Computational notebook: a nanobody against an actinomycete polyketide cyclase/dehydrase/lipid transport protein

The target was a polyketide cyclase/dehydrase/lipid transport protein from Actinomycetes, and the sequence used may be only one domain of it. Proteins of this family commonly fold around a cavity that holds greasy ligands. All structures and binding outcomes described here came from a structure prediction model; none was measured in a laboratory.

Target sequence: MRRISVTTEINAPVEVVWAQLTDTATFPEWNPFMPSLDGELAVGERLAVRITPPGSKGMTFRPTVTVVERDRTVEWLGRLLVPGLFDGRHRFTLEAVPGGTRLTQEETFTGVLVPVLASTLANTEAGFRLMNEALRARAERVAA

The site combined a greasy surface with a basic edge. Its helical part was Val116, Leu117 and Thr120. Strands supplied Arg50, Met59, Thr60, Phe61 and Phe86, and loops supplied Arg46, Ser56, Lys57, Arg62, Leu80, Leu81, Val82, Leu85, Val112 and Leu113.

The binder was a nanobody, numbered here sequentially along its chain rather than by an antibody scheme.

Starting binder sequence: EVQLVESGGGLVQAGGSLRLSCVASGISLENANSAWYRQPPGNERDWVATIFQGVLSYADSVKGRFTVSRDNAKNTLYLQMNSLEPEDTATYYCWDQEYDIWGQGTLVTVSS

Modelled complex:
């Protein structure tokens, strides 16, 4: 099992950050890591998520939404191959803190391919940082 | 239209070899994430081999006997199967990760 977690402090209220994060139709305009996300963010719905880690052509996968808790958490689970090979659980968590919001974007990878894909996982962490910074800039602009 | 078509299956005696082909149309297999699966009679579909992010991986049951390769000019993924055993009898499928599509399958029967 491998976990990637990136936390970013945002000077905006949780409801503003949540609104930008879940307005997925705008992702092509601002999101450098997740340029599109199609589908409804509702538990049980299947998404089509495009990701483009730095240095990568990118890929599309089709996870299922597992958690939607307004102003707190959205999570999905995607399987790339047969169970046990490479599974990814992607989660965004928002915490209200003094002065704003603490955003954590994380993915838990499990399966036999995780050790051989270590460099791809490192590129994914850089992608999380790029996305978190872009979301921060967008949310802070809206809140100002 | 995106399509994968497998071919090359057939009847072969134990110890023999076959090469399966998966021809793609409507997409390019160059740099694609692809896999071979198989479904033994009366069983669930099992993973055989994959090319993912340029890395080749194989199920333990076929490691050392099967080889995945790709010919970008022909837009074709191959599975070279050597030292075949009766337990390799299955319908073999190729799968494309980007589009989450399967071919129709090609039947391999390995006789004693």
């Amino acid at each position: 099992m491998r976990r990637i977690s990136v936390t970013t402090e945002i000077n905006a209220p949780v409801e503003v950050v949540w609104a930008q994060l879940t307005d997925t139709a705008t992702f092509p305009e601002w999101n450098p890591f997740m340029p599109s996300l199609d589908g409804e963010l509702a538990v049980g719905e299947r998404l089509a998520v495009r990701i483009t880690p730095p240095g990568s052509k990118g890929m599309t996968f089709r996870p299922t939404v597992t958690v939607v808790e307004r102003d707190r958490t959205v999570e999905w689970l995607g399987r790339l191959l047969v169970p046990g090979l490479f599974d990814g659980r992607h989660r965004f968590t928002l915490e209200a803190v003094p002065g704003g919001t603490r955003l954590t974007q994380e993915e838990t990878f499990t399966g036999v391919l995780v050790p051989v894909l270590a460099s791809t996982l490192a590129n994914t962490e850089a992608g999380f940082r790029l996305m978190n910074e872009a979301l921060r800039a967008r949310a802070e602009r809206v809140a100002a | 239209e995106v399509q994968l078509v497998e071919s090359g299956g057939g009847l072969v005696q134990a110890g023999g070899s076959l090469r399966l082909s998966c021809v793609a149309s409507g997409i390019s297999l160059e740099n694609a994430n692809s896999a071979w699966y198989r479904q033994p009679p009366g069983n669930e579909r099992d993973w055989v081999a994959t090319i993912f992010q340029g890395v080749l991986s194989y199920a333990d049951s076929v490691k050392g006997r099967f080889t995945v390769s790709r010919d970008n000019a022909k837009n074709t993924l191959y599975l070279q199967m050597n030292s075949l055993e009766p337990e390799d009898t299955a319908t073999y499928y190729c799968w494309d990760q980007e589009y989450d599509i399967w071919g129709q399958g090609t039947l391999v029967t390995v006789s004693s």

In the starting model, the binder's framework residues Tyr37 and Trp47 rested on target Val82, with Trp47 also reaching Leu85. In CDR2, Phe52 lay against Met59, Phe86 and Leu117, Gln53 against Leu117 and Thr120, and Val55 against Val116. In CDR3, Trp95 covered Leu80 and Leu81, the Gln97 side chain hydrogen-bonded to the backbone of Thr60, and Asp100 sat on Arg62. Glu98 did the most polar work: a salt bridge with Arg50, side-chain hydrogen bonds to both the backbone and side chain of Thr60, and a hydrogen bond from its own backbone to Arg62. This was the first current lead.

Ser57→Thr, in CDR2, compared with the current lead, was predicted to leave affinity for the target about the same. Ser57 had only grazed target Leu113 and Val116, whereas Thr57 rested firmly on Leu113. Elsewhere, binder Gln53 lost its contact with Thr120. The extra methyl group probably bought one small contact while another disappeared. The current lead kept Ser57.

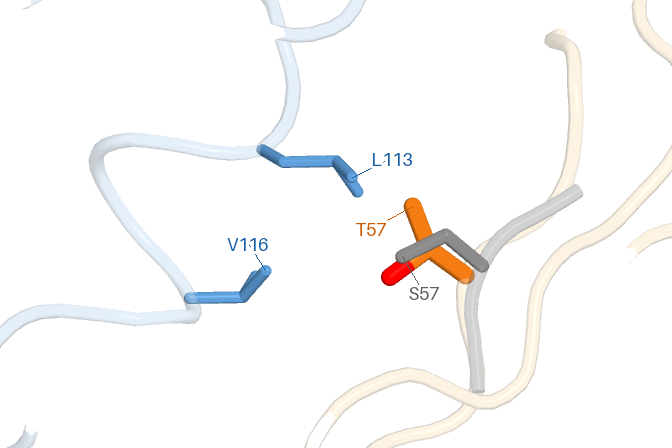
Close-up of Ser57→Thr, with the old side chain in gray, the new one in orange and target residues Leu113 and Val116 in blue. Each close-up shows one of several predicted models, with close polar atoms joined by dashes; the description keeps to bonds found in a majority of the models.

Note re Thr50→Ile and Val55→Thr in CDR2, with Tyr99→Gln in CDR3: together they were predicted to improve affinity for the target. Residue 50 touched the target only lightly before and after, moving from Leu81 and Leu113 to Leu80 and Leu113. Residue 55 exchanged Val116 for Leu117, and residue 99 still only brushed Arg62. Greasier Ile50 plausibly suits the leucines better, but the mutant did not separate the three changes. All three entered the current lead.

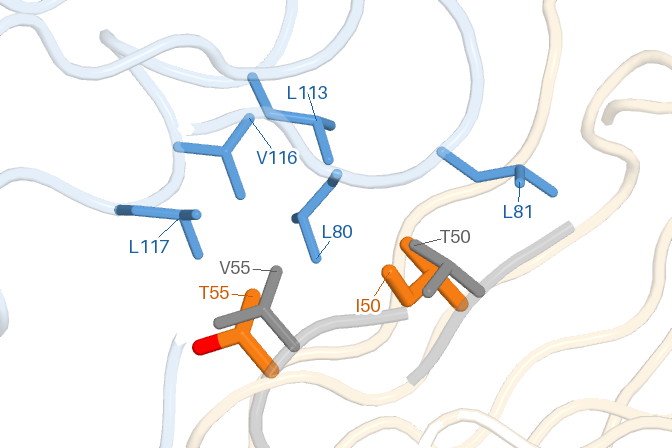
Close-up of Val55→Thr and Thr50→Ile, with target residues Leu80, Leu81, Leu113, Val116 and Leu117.

In the mutant with Asn33→Tyr in CDR1, Ser57→Gly in CDR2 and Glu98→Asn in CDR3, the interaction with the target was predicted to be greatly weakened. The model no longer settled on a reliable placement. Asn33 had merely grazed Met59 and Ser57 had touched Leu113 and Val116 lightly, but Glu98 had held Arg50, Thr60 and Arg62. Asparagine carries no negative charge to pair with Arg50, a likely part of the loss, though the changes were not tested apart. The current lead was retained.

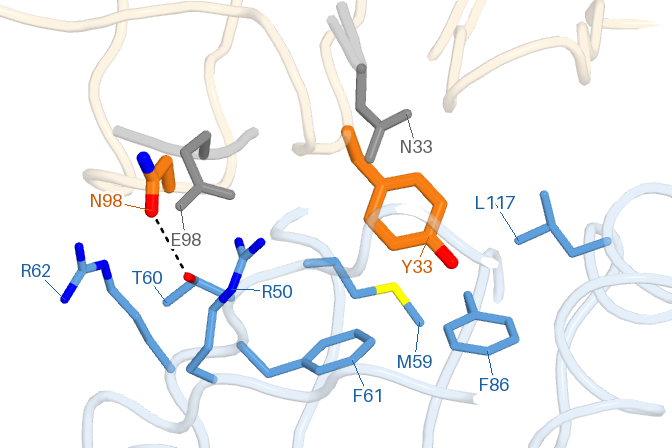
Close-up of Glu98→Asn and Asn33→Tyr, with target residues Arg50, Met59, Thr60, Phe61, Arg62, Phe86 and Leu117.

Two neighboring changes were made in CDR1: Ser34→Leu and Ala35→Met. The predicted outcome for binding was an improvement. Residue 34 had no steady target contact in either version. Ala35 had none either, but Met35 reached Leu85, while framework Tyr37 gave up Val82. The longer, greasy methionine probably suits this leucine-rich patch, although Leu34 may have helped indirectly. Both changes were carried forward.

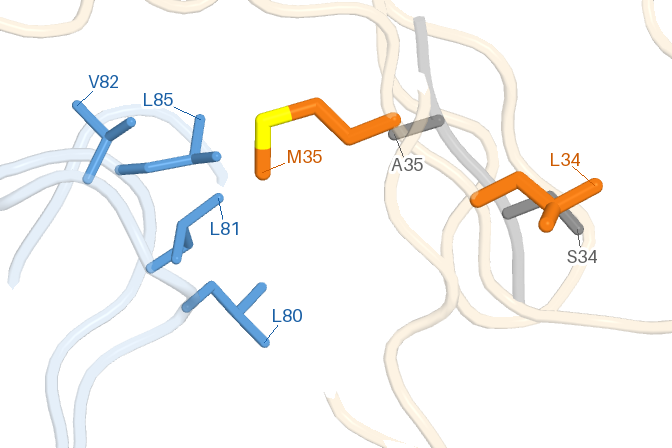
Close-up of Ala35→Met and Ser34→Leu, with target residues Leu80, Leu81, Val82 and Leu85.

Ile50→Phe and Phe52→Leu in CDR2, combined with Glu98→Phe in CDR3, compared with the current lead, were predicted to reduce affinity for the target severely. In the lead, Ile50 rested on Leu113, Phe52 spanned Met59, Leu80, Phe86, Leu113 and Leu117, and Glu98 held its polar network while also lying against Met59 and Thr60. No dependable arrangement replaced these contacts. Phe98 could not supply the charge facing Arg50, a probable contributor, but the shares of blame remain unknown. The lead did not change.

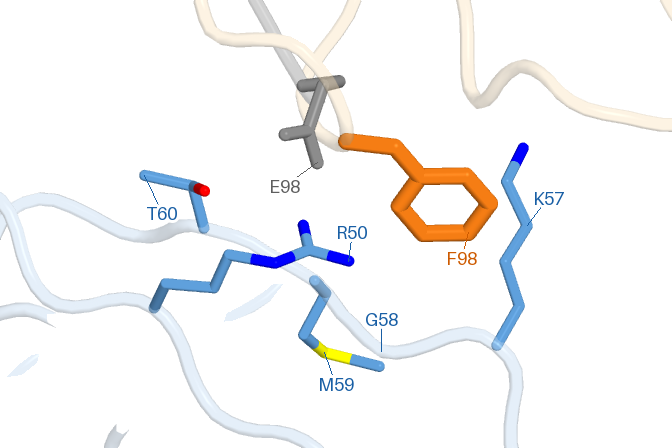
Close-up of Glu98→Phe, with target residues Arg50, Lys57, Gly58, Met59 and Thr60.

Note re Asn31→Gln in CDR1 and Phe52→Tyr in CDR2: this pair was predicted to weaken affinity for the target by a large margin. Asn31 had only a light touch on Lys57, while Phe52 had the broad greasy contact just described. The mutant's pose was too uncertain to show what replaced either. Tyrosine's added hydroxyl may sit poorly among Met59, Phe86 and the leucines, but the pairing leaves that unproven. Asn31 and Phe52 stayed in the lead.

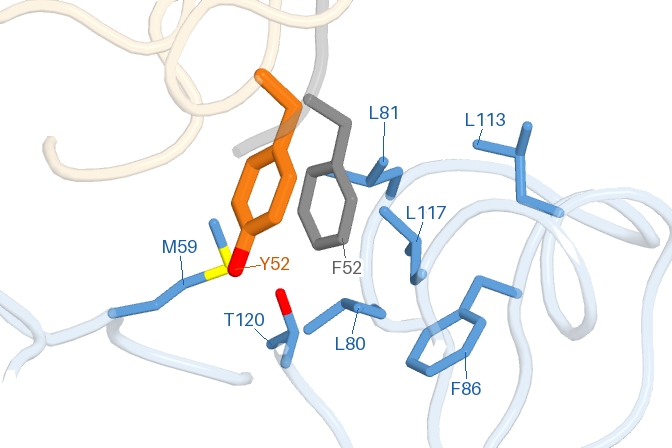
Close-up of Phe52→Tyr, with target residues Met59, Leu80, Leu81, Phe86, Leu113, Leu117 and Thr120.

In the mutant with Met35→Ile in CDR1 and Ser57→Gly in CDR2, the interaction with the target was predicted to be weakened. Met35 had lain on Leu85; Ile35 lay on Leu81 instead. Gly57 kept a faint touch on Val116 but lost the one on Leu113. Asn31 gained contact with Lys57, and the Gln53 side chain gained a hydrogen bond to Ser56, yet these did not make up the difference. The shorter isoleucine may cover the patch less well, though Gly57 could also matter. The lead kept Met35 and Ser57.

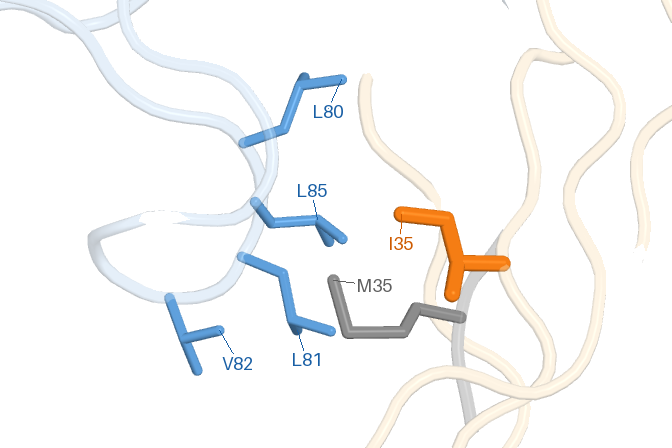
Close-up of Met35→Ile, with target residues Leu80, Leu81, Val82 and Leu85.

A single change was made in CDR3: Glu98→Trp. The predicted outcome for binding was a steep decline. Glu98 had paired with Arg50, hydrogen-bonded to Thr60 and Arg62, and lain on Met59 and Thr60. With Trp98, the model could not place the complex reliably. Tryptophan is bulky and uncharged, so it cannot replace the salt bridge, and here no other change shared the blame. Glu98 remained in the current lead.

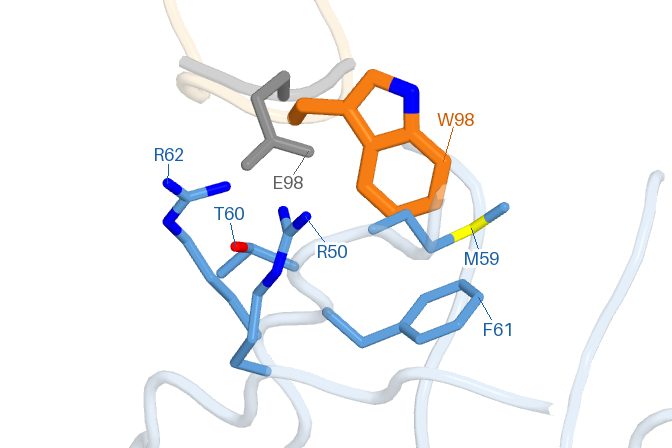
Close-up of Glu98→Trp, laid onto the earlier design's pose, with target residues Arg50, Met59, Thr60, Phe61 and Arg62.

Phe52→Tyr in CDR2, with Gln99→Gly and Asp100→Val in CDR3, compared with the current lead, was predicted to reduce affinity for the target drastically. Phe52 had filled the greasy area around Met59 and Phe86, Gln99 had grazed Arg62, and Asp100 had formed a salt bridge with Arg46 while lying on Arg62. The new pose was not trustworthy. Valine cannot pair with Arg46, which may explain some of the loss; the three effects could not be separated. The lead stood.

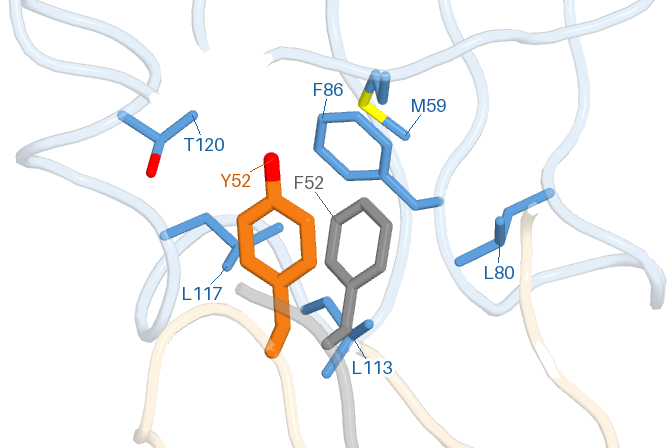
Close-up of Phe52→Tyr, with target residues Met59, Leu80, Phe86, Leu113, Leu117 and Thr120.

Note re Thr55→Val in CDR2: it was predicted to improve affinity for the target. Thr55 had only brushed Val116, and Val55 lay firmly against it. A greasy side chain probably suits that valine better than one bearing a hydroxyl. This restored the starting residue, which suggests that the earlier Val55→Thr was not what had helped its group. Val55 joined the current lead.

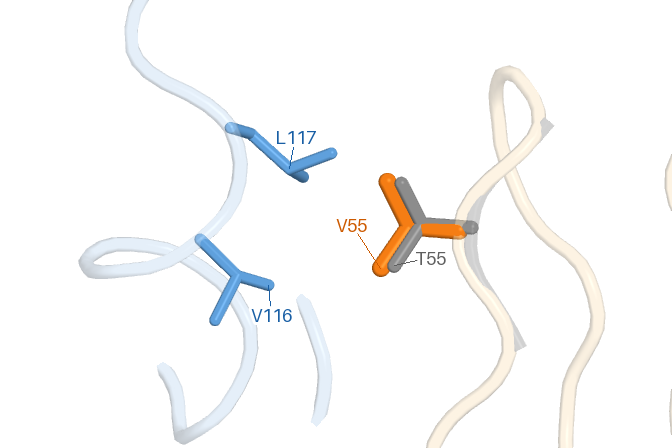
Close-up of Thr55→Val, with target residues Val116 and Leu117.

In the mutant with Met35→Glu in CDR1, Val55→Phe in CDR2 and Glu98→Trp in CDR3, the interaction with the target was predicted to be greatly weakened. Met35 had covered Leu81 and Leu85, Val55 had rested on Val116, and Glu98 had held Arg50, Thr60 and Arg62. None of this survived in a confident model. Glu98→Trp alone had already been severely damaging, so it may account for much of the loss; the other two changes remain unresolved. The lead was kept.

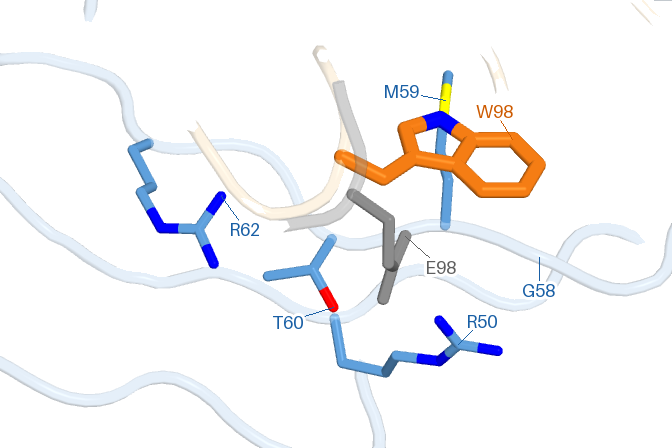
Close-up of Glu98→Trp, laid onto the earlier design's pose, with target residues Arg50, Gly58, Met59, Thr60 and Arg62.

Two changes were made to the binder: Asn33→Thr in CDR1 and Phe52→Tyr in CDR2. The predicted outcome for binding was a large decline. Asn33 had made slight contact with Met59, whereas Phe52 had touched five target residues, Met59 included. The model offered no firm pose to compare. Tyrosine's extra polarity in a greasy setting is again a possible cause, but Thr33 was present too. Neither change was kept.

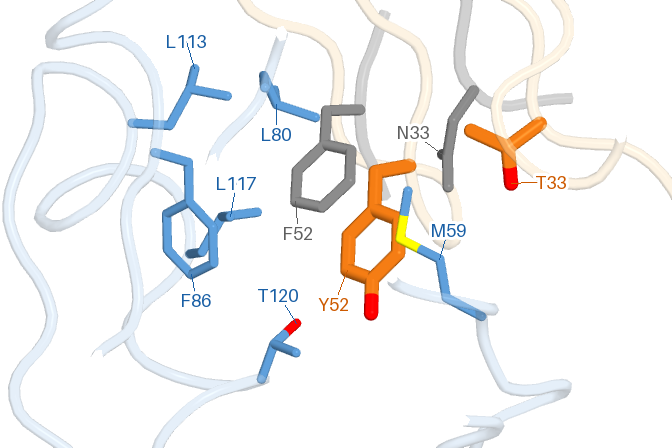
Close-up of Phe52→Tyr and Asn33→Thr, with target residues Met59, Leu80, Phe86, Leu113, Leu117 and Thr120.

Three CDR2 changes, Ile50→Leu, Phe52→Ile and Ser57→Ile, compared with the current lead, were predicted to reduce affinity for the target by a wide margin. Leu50 still rested on Leu113, and Ile57 gained Val116. Ile52, however, kept only Met59 out of Phe52's five partners. Gln97 picked up Met59 while Glu98 lost its packing on Met59 and Thr60. The smaller, non-aromatic residue at 52 probably left much of the greasy surface uncovered, though the mutant did not isolate it. The lead was unchanged.

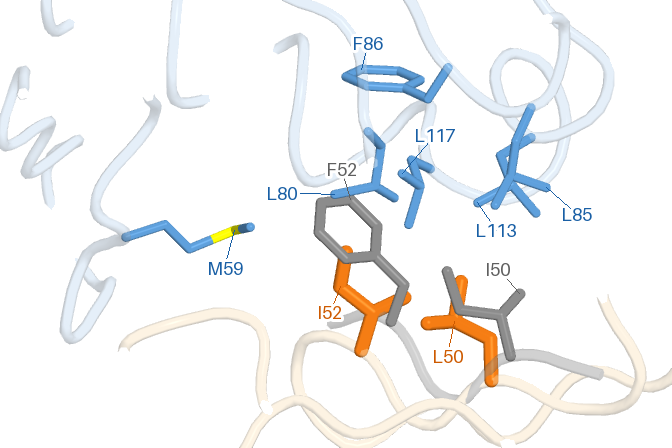
Close-up of Phe52→Ile and Ile50→Leu, with target residues Met59, Leu80, Leu85, Phe86, Leu113 and Leu117.

Note re Val55→Met in CDR2 and Trp95→Leu in CDR3: the pair was predicted to weaken affinity for the target severely. Val55 had lain on Val116 and Trp95 across Leu80 and Leu81. Afterward, neither new side chain could be located with confidence. Leucine is much smaller than tryptophan and probably covers less of the leucine pair, but Met55 could have contributed. Both original residues stayed.

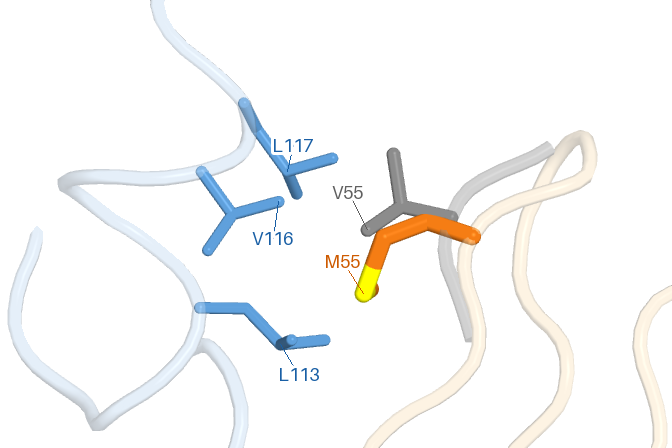
Close-up of Val55→Met, with target residues Leu113, Val116 and Leu117.

In the Asp100→Glu mutant, a CDR3 change, the interaction with the target was predicted to be weakened. Glu100 kept both the salt bridge with Arg46 and the contact with Arg62, so its own contacts do not explain the result. Around it, Trp47 gained Leu113 and Val55 moved from Val116 to Thr120, while Phe52 lost Leu113 and Glu98 lost Met59. The longer acid may have disturbed a close fit. Asp100 remained in the lead.

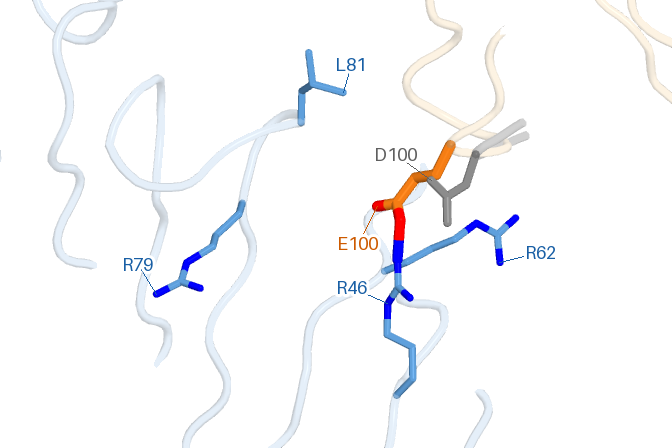
Close-up of Asp100→Glu, with target residues Arg46, Arg62, Arg79 and Leu81.

A single change was made in CDR2: Ile50→Thr. The predicted outcome for binding was a large decline. Ile50 had lain against Leu113; with Thr50, the model lost its confident placement. Threonine is more polar and offers less greasy surface, a likely reason, though one lost contact seems modest for so large an effect. The lead kept Ile50.

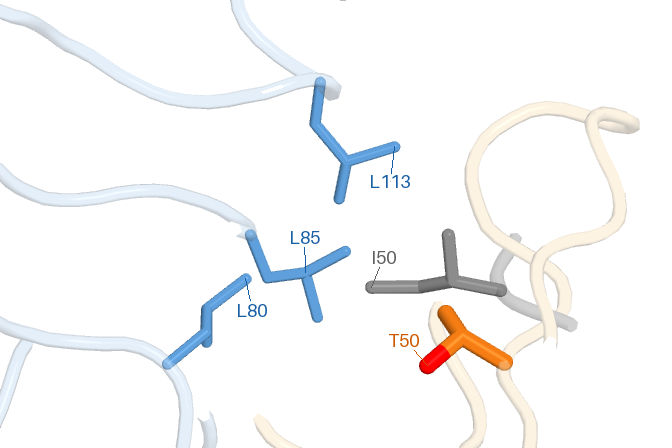
Close-up of Ile50→Thr, with target residues Leu80, Leu85 and Leu113.

Leu34→Met and Met35→Ala in CDR1, together with Gln97→Phe in CDR3, compared with the current lead, were predicted to reduce affinity for the target severely. Leu34 had no steady contact, Met35 had covered Leu81 and Leu85, and the Gln97 side chain had hydrogen-bonded to the backbone of Thr60. No reliable pose showed replacements. Phenylalanine's side chain cannot make that hydrogen bond, and alanine is short, so either could have hurt. The current lead stood as the final design.

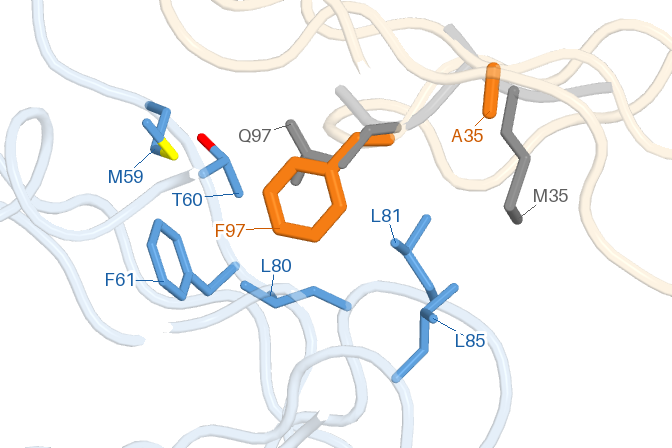
Close-up of Gln97→Phe and Met35→Ala, with target residues Met59, Thr60, Phe61, Leu80, Leu81 and Leu85.

Final binder sequence: EVQLVESGGGLVQAGGSLRLSCVASGISLENANLMWYRQPPGNERDWVAIIFQGVLSYADSVKGRFTVSRDNAKNTLYLQMNSLEPEDTATYYCWDQEQDIWGQGTLVTVSS

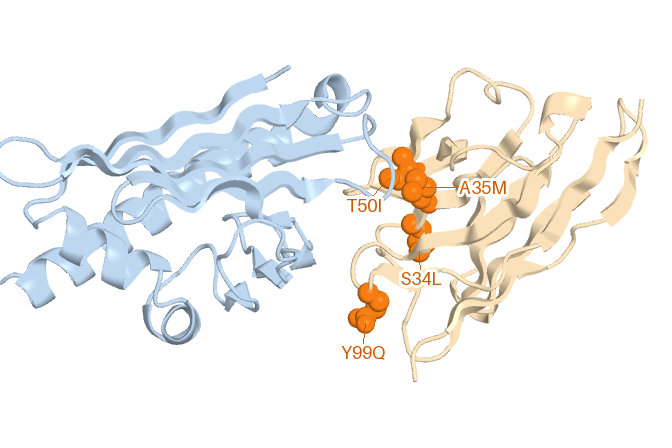
The whole final complex, with the target in pale blue, the binder in pale orange and the side chains that differ from the start as orange spheres.

The final design differed from the start by Ser34→Leu, Ala35→Met, Thr50→Ile and Tyr99→Gln. It was predicted to bind far better than the start, in a confidently modelled pose.

The predictions favor a binder that joins a broad greasy face to a few well-placed acids. Position 98 wants glutamate, facing Arg50 and Thr60: tryptophan alone was very damaging, and asparagine and phenylalanine appeared only in failing groups. Position 100 favors aspartate near Arg46 and Arg62; even glutamate, with the same charge, was predicted to be worse.

On the greasy side, position 50 favors isoleucine over threonine against Leu113, and position 55 favors valine over threonine against Val116. Position 52 appears to need phenylalanine, since tyrosine, leucine and isoleucine all accompanied large losses, but none was tested alone. Methionine at 35 and tryptophan at 95 look well matched to the leucine patch, with the same reservation. Gln97 offers a useful hydrogen bond to the backbone of Thr60, though its value was not isolated. Position 57 tolerated threonine without gain. What to avoid, on these predictions, is removing the acid opposite Arg50, or putting polar or undersized side chains where the target is greasy.